Designing a minibinder against a rhodanese-like domain

An alanine, offering nothing but a methyl group, lies amid the glutamates, arginine and methionine of a helix on a rhodanese-like domain-containing protein from Rhodocyclales. That helix and the neighbouring loops form the site for a 64-residue minibinder. All structures and binding effects here are computed, not measured.

Target sequence: MNRSMLAAATAAVLFSSPALAIDNPSSISGATIVSVGEARAMIEAGVPVFDVRSKNEFAEGHVAGAHNVPYKERSPKVADFDGGKDKFDLSKLPADKQSEMIFYCNGIDCWKSYKASVTAVGAGYTGVKWMRDGYPGWKAAGYPVK

Starting binder: MTKLEKIAEVAKEDPKDASLALYVLAKTGDVDKAAEHLNEPSENAPLLSPEETKKVLEKILKEQ

Modelled complex:
Amino acid sequence: MNRSMLAAATAAVLFSSPALAIDNPSSISGATIVSVGEARAMIEAGVPVFDVRSKNEFAEGHVAGAHNVPYKERSPKVADFDGGKDKFDLSKLPADKQSEMIFYCNGIDCWKSYKASVTAVGAGYTGVKWMRDGYPGWKAAGYPVK
Amino acid sequence: MTKLEKIAEVAKEDPKDASLALYVLAKTGDVDKAAEHLNEPSENAPLLSPEETKKVLEKILKEQ
Repeated sequence: MNRSMLAAATAAVLFSSPALAIDNPSSISGATIVSVGEARAMIEAGVPVFDVRSKNEFAEGHVAGAHNVPYKERSPKVADFDGGKDKFDLSKLPADKQSEMIFYCNGIDCWKSYKASVTAVGAGYTGVKWMRDGYPGWKAAGYPVK
Repeated sequence: MTKLEKIAEVAKEDPKDASLALYVLAKTGDVDKAAEHLNEPSENAPLLSPEETKKVLEKILKEQ
């Protein structure tokens, strides 16, 4: 009984240790990085916005009007990642490959929206916008949330 | 000065400060929403084509 509690506490400390964040890329091929202000203008104009965070993160708070299409990240955090083991449901995106769309997650240390954007570009989408500052940047600007 | 007149004035003085406002105005027709974007510079190329920008500015000037 005592040794199990000690081992669990030690494991919890190891898993709770801060890991160094690796910033996502500051550029992206085939897509456009947009500020939160630019994204807000586009969303007001009817451009769909996709939150690629988990269902739980989305439920806790998201960009008003966002659709949740989770990106399940298995690949390493590198710019030329191999998304073969990742999961991202492209059937949830607009059928028209020329459609504009915005992807976001949790800012510069969240890679899911970079990877979703690259994956969409690789699938032939030509209107991909990446809101790199993510939900934290959106909230900091005081823009509408749900 | 009306919000439309303000948008036109900002666009004349420095087009990059009105580009988001013009985009919202062109896409929605909502002057109040468009004016919220004045003096928010866009780091990207204008969201409207030069032709679209010209058309929305001409419409604003005619309504004054």

The alanine is the target's A41. In the starting model, the binder's second helix lays L20, Y23, V24 and K27 along target E38, A41, M42 and A45. Its third helix brings E36 and H37 to target R40 and E44, and the following loop hydrogen-bonds to target E38 and I33 through S42 and N44. Each design makes changes to the binder and is compared with the parent sequence, meaning the best so far.

1. The E13K and E63K design is set against the parent sequence, and its predicted binding is indistinguishable. These charge reversals lie in the binder's first and fourth helices, and neither position steadily touches the target before or after. Elsewhere, binder L20 loses its packing on target A41 and binder S42 on target E38, at no evident cost. The parent sequence stays.

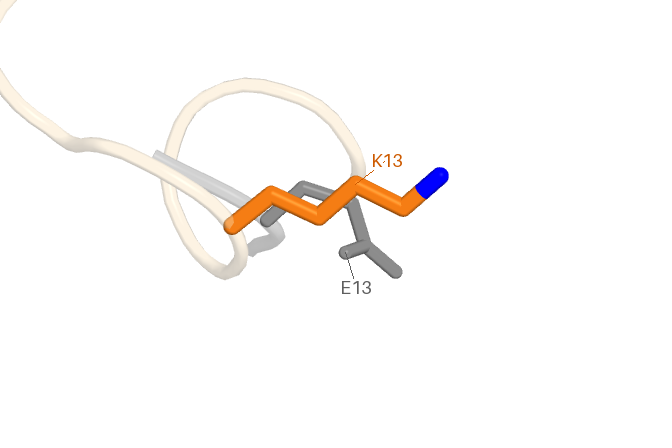
Close-up of E13K, with the old side chain gray and the new one orange; target residues, blue in these views, are too distant to be drawn here. Each close-up shows one of several predicted models, with close polar atoms joined by dashes; the discussion ignores those that don't recur across predictions.

2. Carrying K27Q, E36D and N44F, the binder is predicted to be weaker than the parent sequence, and it cannot be placed with confidence. Binder K27 had rested on target A45, E36 had formed a salt bridge with target R40, and N44 had hydrogen-bonded to the target's I33 backbone. Aspartate has a shorter reach than glutamate, and a phenyl ring cannot replace an amide's hydrogen bonds. Either could matter, and all three changes are dropped.

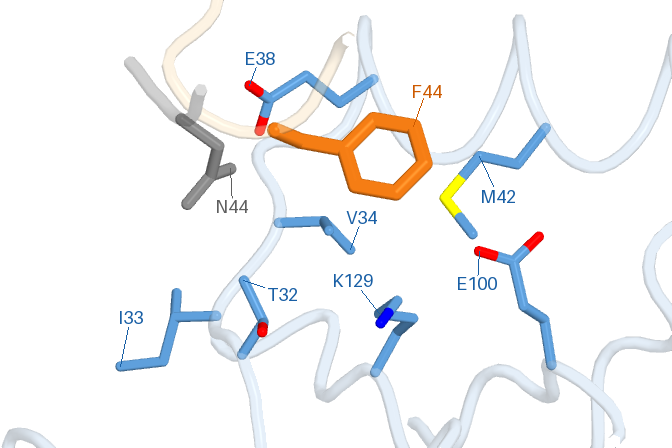
Close-up of N44F near target I33, V34 and E38.

3. The binder bearing Y23I, E43R and N44Y is modelled to engage the target far less tightly than the parent sequence does, with no reliable placement. Binder Y23 had spanned target A41, M42 and A45, a broad patch that isoleucine may not cover. In the loop, E43 had only grazed target E38, while N44 again trades its amide for a ring. Nothing is kept.

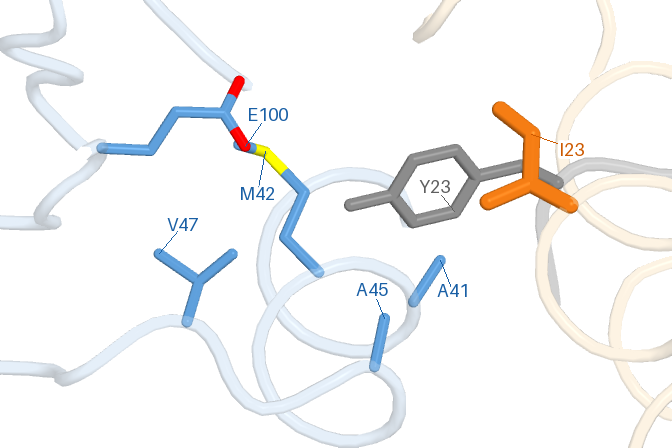
Y23I laid onto the earlier design's pose, near target A41, M42 and A45.

4. In this binder, L20Q, E36R and E40F sharply reduce predicted binding and leave the pose uncertain. Glutamine puts a polar group where leucine packed on target E38 and A41, and arginine would face target R40 with a like charge in place of a salt bridge. Binder E40 had only brushed target Y143. The first two changes offer plausible reasons for the loss, though neither is isolated. The set is discarded.

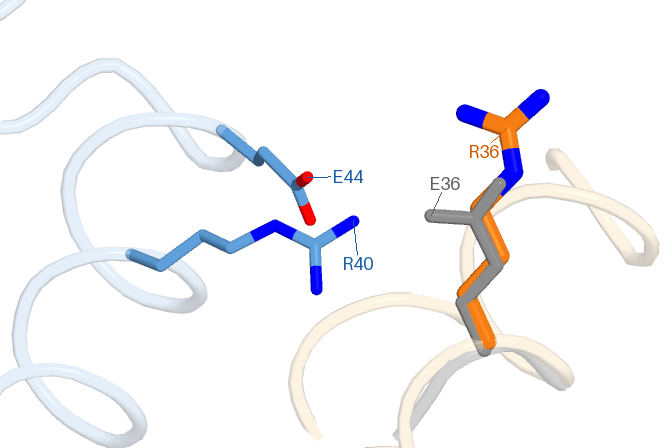
E36R laid onto the earlier design's pose, near target R40 and E44.

5. With H37F and S42A, the design is predicted to bind about as well as the parent sequence. Phenylalanine gives up histidine's hydrogen bond to target E44 but packs across target R40, A41 and E44. Alanine loses serine's hydrogen bond and packing with target E38. Meanwhile binder K33 gains packing and a salt bridge with target E44, binder E36 no longer crowds that like charge, and binder L20 reaches target G37. Gains and losses may cancel, and the parent sequence stands.

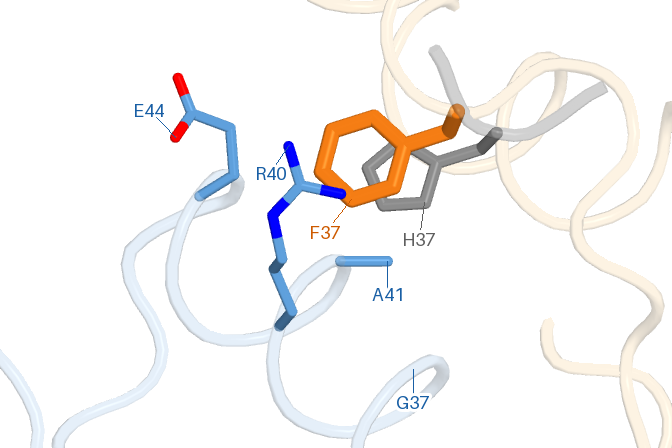
Close-up of H37F among target G37, R40, A41 and E44.

6. For L20Y with N44Q, the computed result is a large loss of binding relative to the parent sequence. No dependable pose emerges. Tyrosine may be too bulky for leucine's place against target E38 and A41. Glutamine keeps asparagine's amide but carries it one carbon farther out, which could spoil the hydrogen bond to the target's I33 backbone. Neither change goes forward.

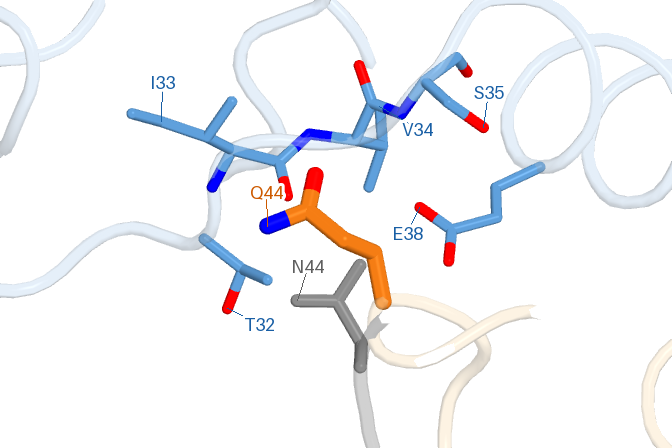
N44Q laid onto the earlier design's pose, near target I33, S35 and E38.

7. Set against the parent sequence, the Y23H and S42R design is far inferior in predicted binding and has no trustworthy pose. Histidine offers a smaller, more polar ring to the patch of target A41, M42 and A45. Arginine might seem a good partner for target E38, but it is much larger than the serine that bonded there and may not fit. Both are dropped.

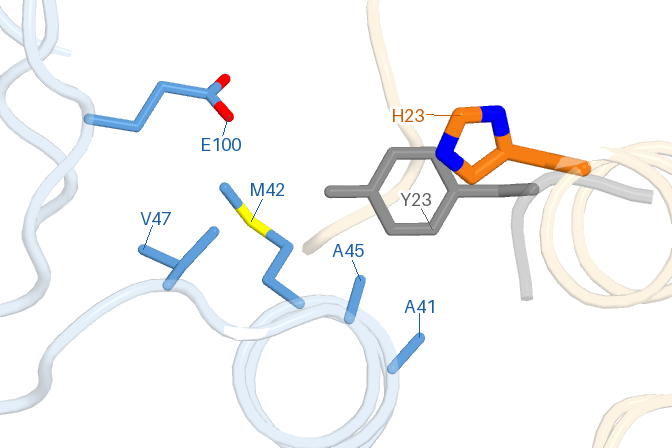
Y23H laid onto the earlier design's pose, near target A41, M42 and A45.

8. Carrying P15I, H37F and L61K, the binder is predicted to be stronger than the parent sequence. Binder F37 again trades a hydrogen bond for packing across target R40, A41 and E44. Binder K33 now packs on target E44, binder E40 hydrogen-bonds to target Y143, binder L47 packs on target E38, and the like-charge approach of binder E36 to target E44 disappears. Positions 15 and 61, in the binder's second and fourth helices, make no steady target contact but could act through the fold. Since H37F gave no gain alongside S42A, it cannot take the credit alone. All three enter the new parent sequence.

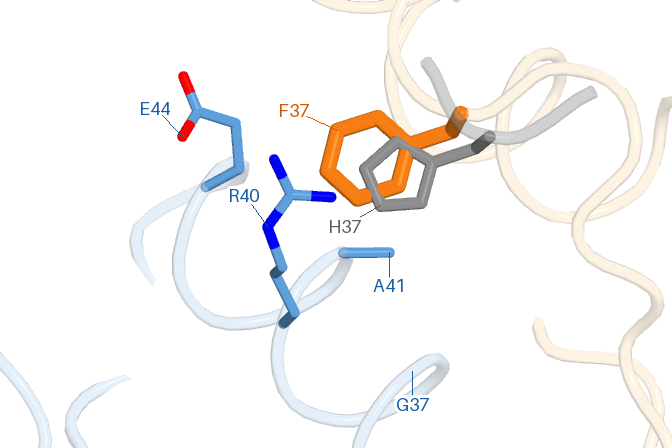
Close-up of H37F beside target R40, A41 and E44.

9. The binder bearing A45G and L47I is expected to hold the target far less tightly than the parent sequence does, and its position becomes uncertain. Both changes lie in the binder's loop, where A45 skimmed target E38 and L47 packed on target E38 and M42. Isoleucine branches closer to the backbone and may miss that fit, while glycine adds flexibility. The pair is not retained.

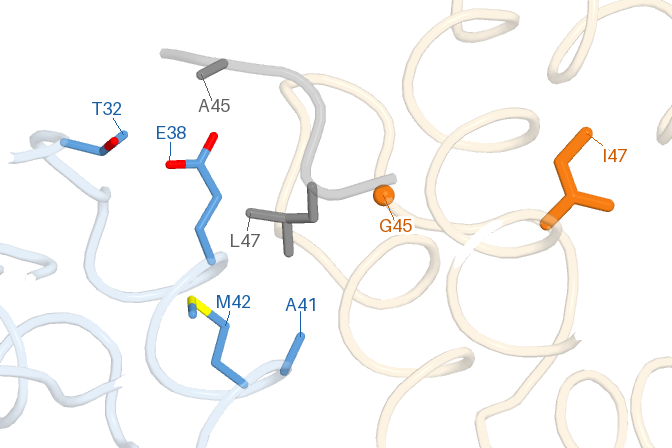
L47I and A45G laid onto the earlier design's pose, near target E38 and M42.

10. In this binder, E13K, S42A and A45G boost predicted binding. Binder position 13 remains clear of the target, A42 gives up serine's hydrogen bond and packing with target E38, and G45 grazes that glutamate as alanine did. The contacts do not explain the gain. They do suggest that the serine's bond is dispensable, and the tolerance of A45G here shifts suspicion in design 9 toward L47I. This becomes the parent sequence.

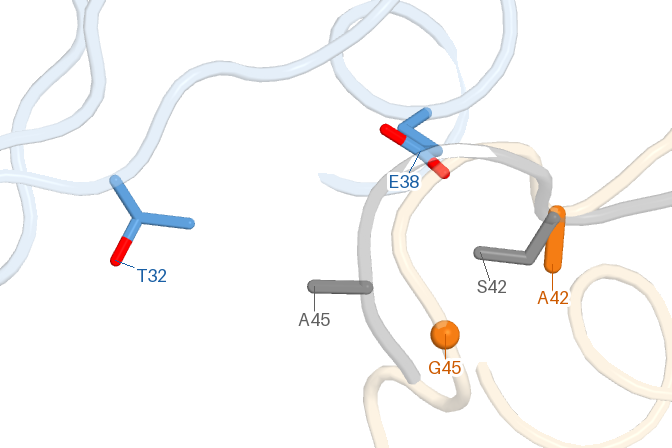
Close-up of S42A and A45G near target T32 and E38.

11. With L20Y, D30N and N44G, the design is predicted to bind much more loosely than the parent sequence, without settling into a clear pose. Binder L20 had fitted against target G37, E38 and A41, close to the helix backbone, where a larger ring may be awkward. Glycine removes the side chain with which binder N44 bonded to and packed on target E38. Binder D30, in a loop, had no steady contact. None is kept.

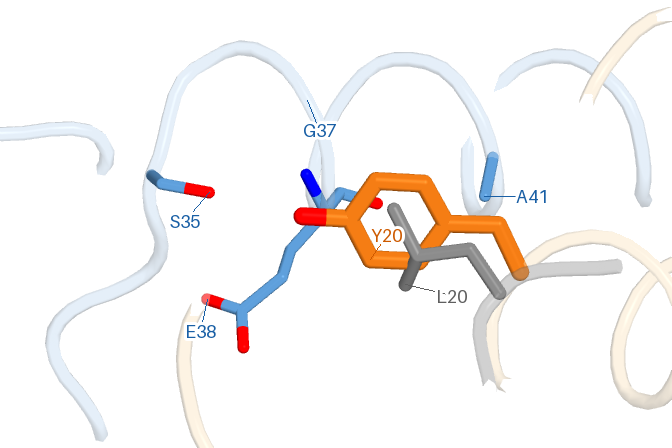
Close-up of L20Y near target S35, G37, E38 and A41.

12. For F37Y, A42P and N44G, the computed result is a large loss relative to the parent sequence. Binder Y37 keeps the ring's packing and adds a hydrogen bond to target E44, and P42 packs on target E38. However, G44 retains only its backbone bond to target E38, and binder E40 loses its bond to target Y143. The missing asparagine or a proline-stiffened loop may outweigh the new contacts. The parent sequence is unchanged.

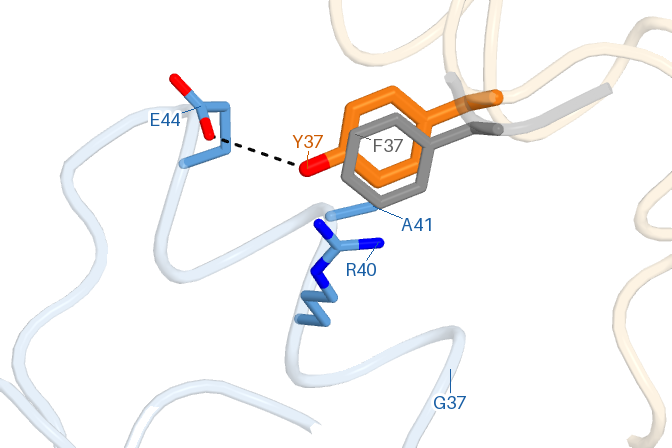
Close-up of F37Y beside target R40, A41 and E44.

13. Set against the parent sequence, the L20Y and E40L design is far inferior in modelled binding. Tyrosine still packs on target G37, E38 and A41, but leucine cannot keep the hydrogen bond to target Y143 and merely brushes target R40. Binder E43 and N44 both lose their backbone bonds to target E38, and E43 leaves target S35. Either change may have unseated the loop, and both are dropped.

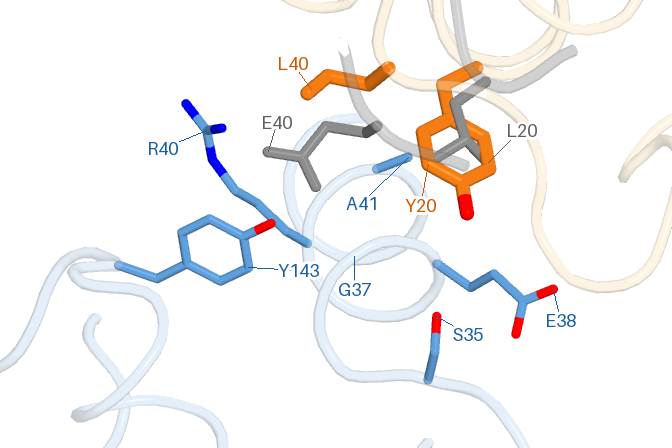
Close-up of L20Y and E40L with target G37, E38, R40, A41 and Y143.

14. Carrying D30N and E63K, the binder is predicted to be stronger than the parent sequence. Neither the loop position nor the one in the fourth helix steadily touches the target, so contacts offer no explanation. Both changes make the binder less negative, which might suit a glutamate-rich site, although similar charge changes did nothing in design 1. Both join the parent sequence.

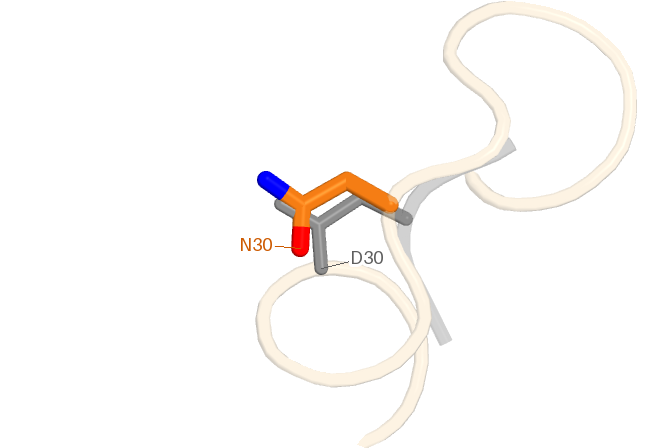
Close-up of D30N, with no target residue near enough to be drawn.

15. The binder bearing V10E, N44D and G45A is modelled to engage the target far less tightly than the parent sequence does, with no assured placement. Binder N44 had bonded to the target's I33 backbone and to target E38. Aspartate has nearly the same shape, but it lacks the amide donor and brings negative charge up to that glutamate, making it a likely cause. G45A only restores the starting residue, while V10E, away from the target, could disturb the binder's first helix. All are discarded.

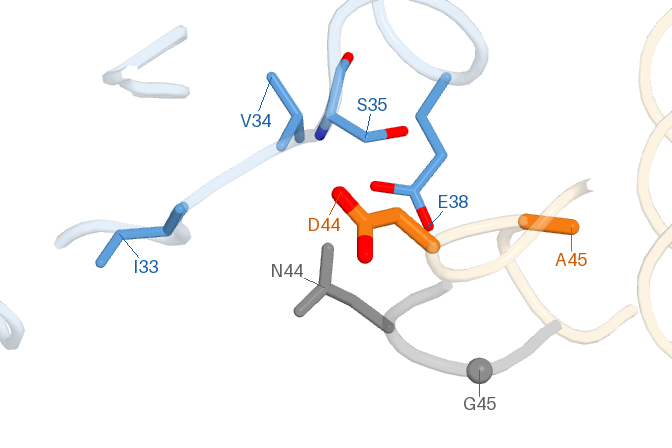
N44D and G45A laid onto the earlier design's pose, near target I33 and E38.

16. In this binder, E40W and A42K greatly reduce predicted binding and leave the pose unresolved. Binder E40 had formed a salt bridge with target R40 while bonding to and packing on target Y143, a role that bulky tryptophan is unlikely to fill. Lysine, like arginine earlier, may be too long for binder position 42 despite the nearby charge of target E38. Neither is retained.

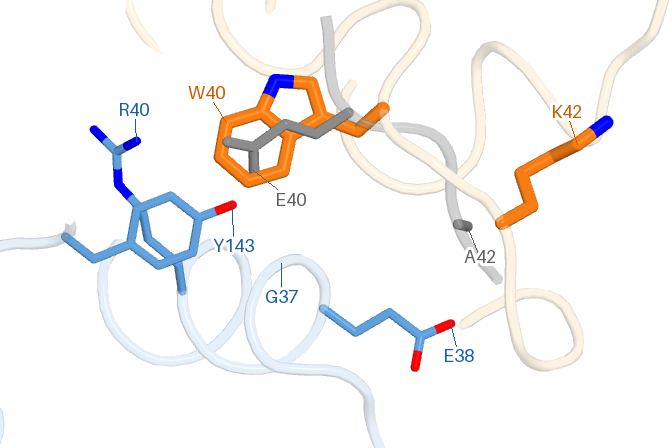
Close-up of E40W and A42K near target E38, R40 and Y143.

17. With E40Q and E43L, the design is predicted to bind more tightly than the parent sequence. Binder Q40 keeps the hydrogen bond to target Y143, though it loses the packing there and the salt bridge to target R40. Binder L43 keeps the backbone bond to target E38 and packs on target I33 and V34, where glutamate had leaned on S35. Nonpolar packing and less negative charge near target E38 could both help, but their shares cannot be separated. Both changes enter the parent sequence.

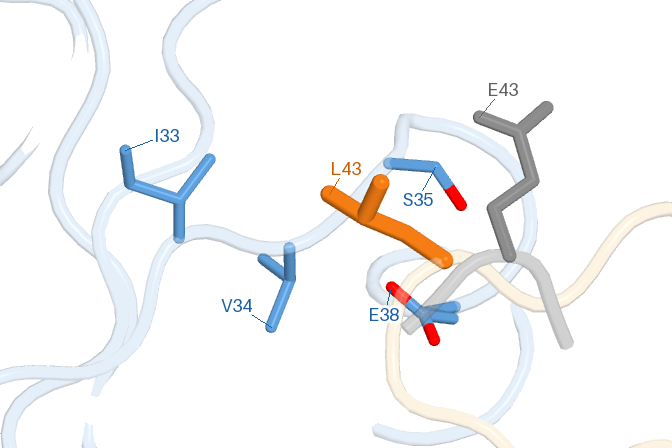
Close-up of E43L against target I33, V34, S35 and E38.

18. For Y23E with F37I, the computed result is a large loss relative to the parent sequence, and no convincing pose remains. These changes remove the binder's two rings flanking target A41. Glutamate brings charge to the nonpolar patch of target A41, M42 and A45, while isoleucine may not span target R40, A41 and E44 as phenylalanine did. Both are dropped.

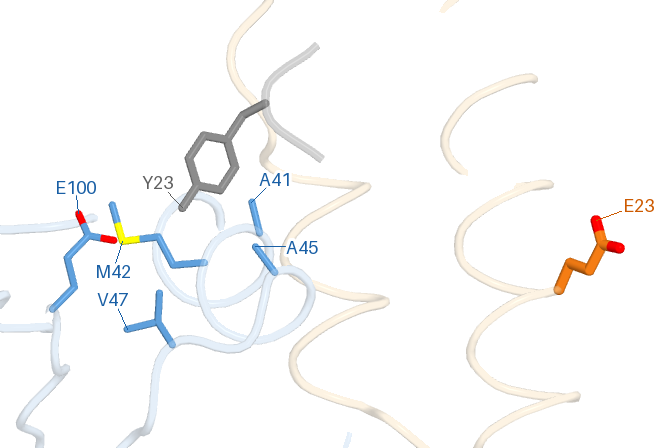
Y23E laid onto the earlier design's pose, near target A41, M42 and A45.

19. Set against the parent sequence, the T28I and K33R design is far inferior in predicted binding and cannot be reliably positioned. Binder T28, in the second helix, only skimmed target E44 and A45, and binder K33 packed on target E44 close to the like charge of target R40. Added bulk or a broader cationic group could crowd this edge, but the old contacts hardly explain so large a loss. Neither is kept.

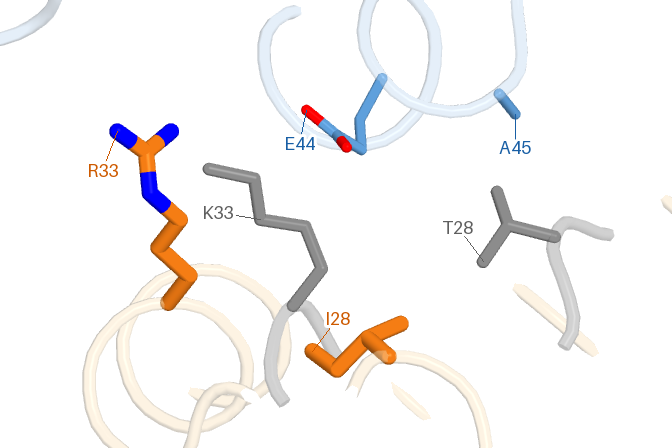
T28I and K33R laid onto the earlier design's pose, near target E44 and A45.

The best overall is design 17, which carries E13K, P15I, D30N, H37F, E40Q, S42A, E43L, A45G, L61K and E63K. It is predicted to bind far better than the start, with a confidently modelled interface.

Final binder: MTKLEKIAEVAKKDIKDASLALYVLAKTGNVDKAAEFLNQPALNGPLLSPEETKKVLEKIKKKQ

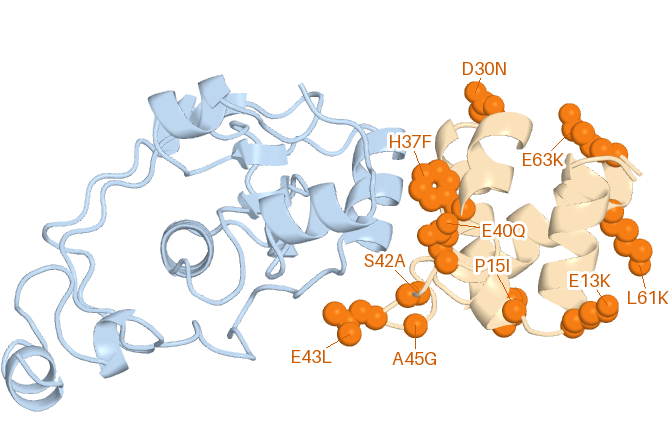
The whole final complex, with the target pale blue, the binder pale orange and the side chains that differ from the start as orange spheres.

The predictions favor a close, largely nonpolar cover over target A41 and its neighbours. In the binder, that means leucine at 20, tyrosine at 23, valine at 24 and phenylalanine at 37, with K27 resting on target A45 and L47 on target E38 and M42. At the edge, binder E36 pairs with target R40 and binder K33 lies against target E44.

In the binder's loop, the predictions favor asparagine at 44, whose hydrogen bonds reach the target's I33 backbone and E38; every design that replaces it does worse. They also favor leucine at 43 against target I33 and V34, a hydrogen-bonding glutamine at 40 for target Y143, and small residues at 42 and 45.

The choices to avoid in the binder are tyrosine or glutamine at 20, smaller or charged residues at 23, hydrophobic bulk at 40, long basic side chains at 42 and a positive charge at 36. Isoleucine at 37 or 47 and the T28I and K33R pair also accompany large predicted losses. Because every design combines changes, these preferences are inferences from recurring patterns and chemistry, and no single substitution is tested alone.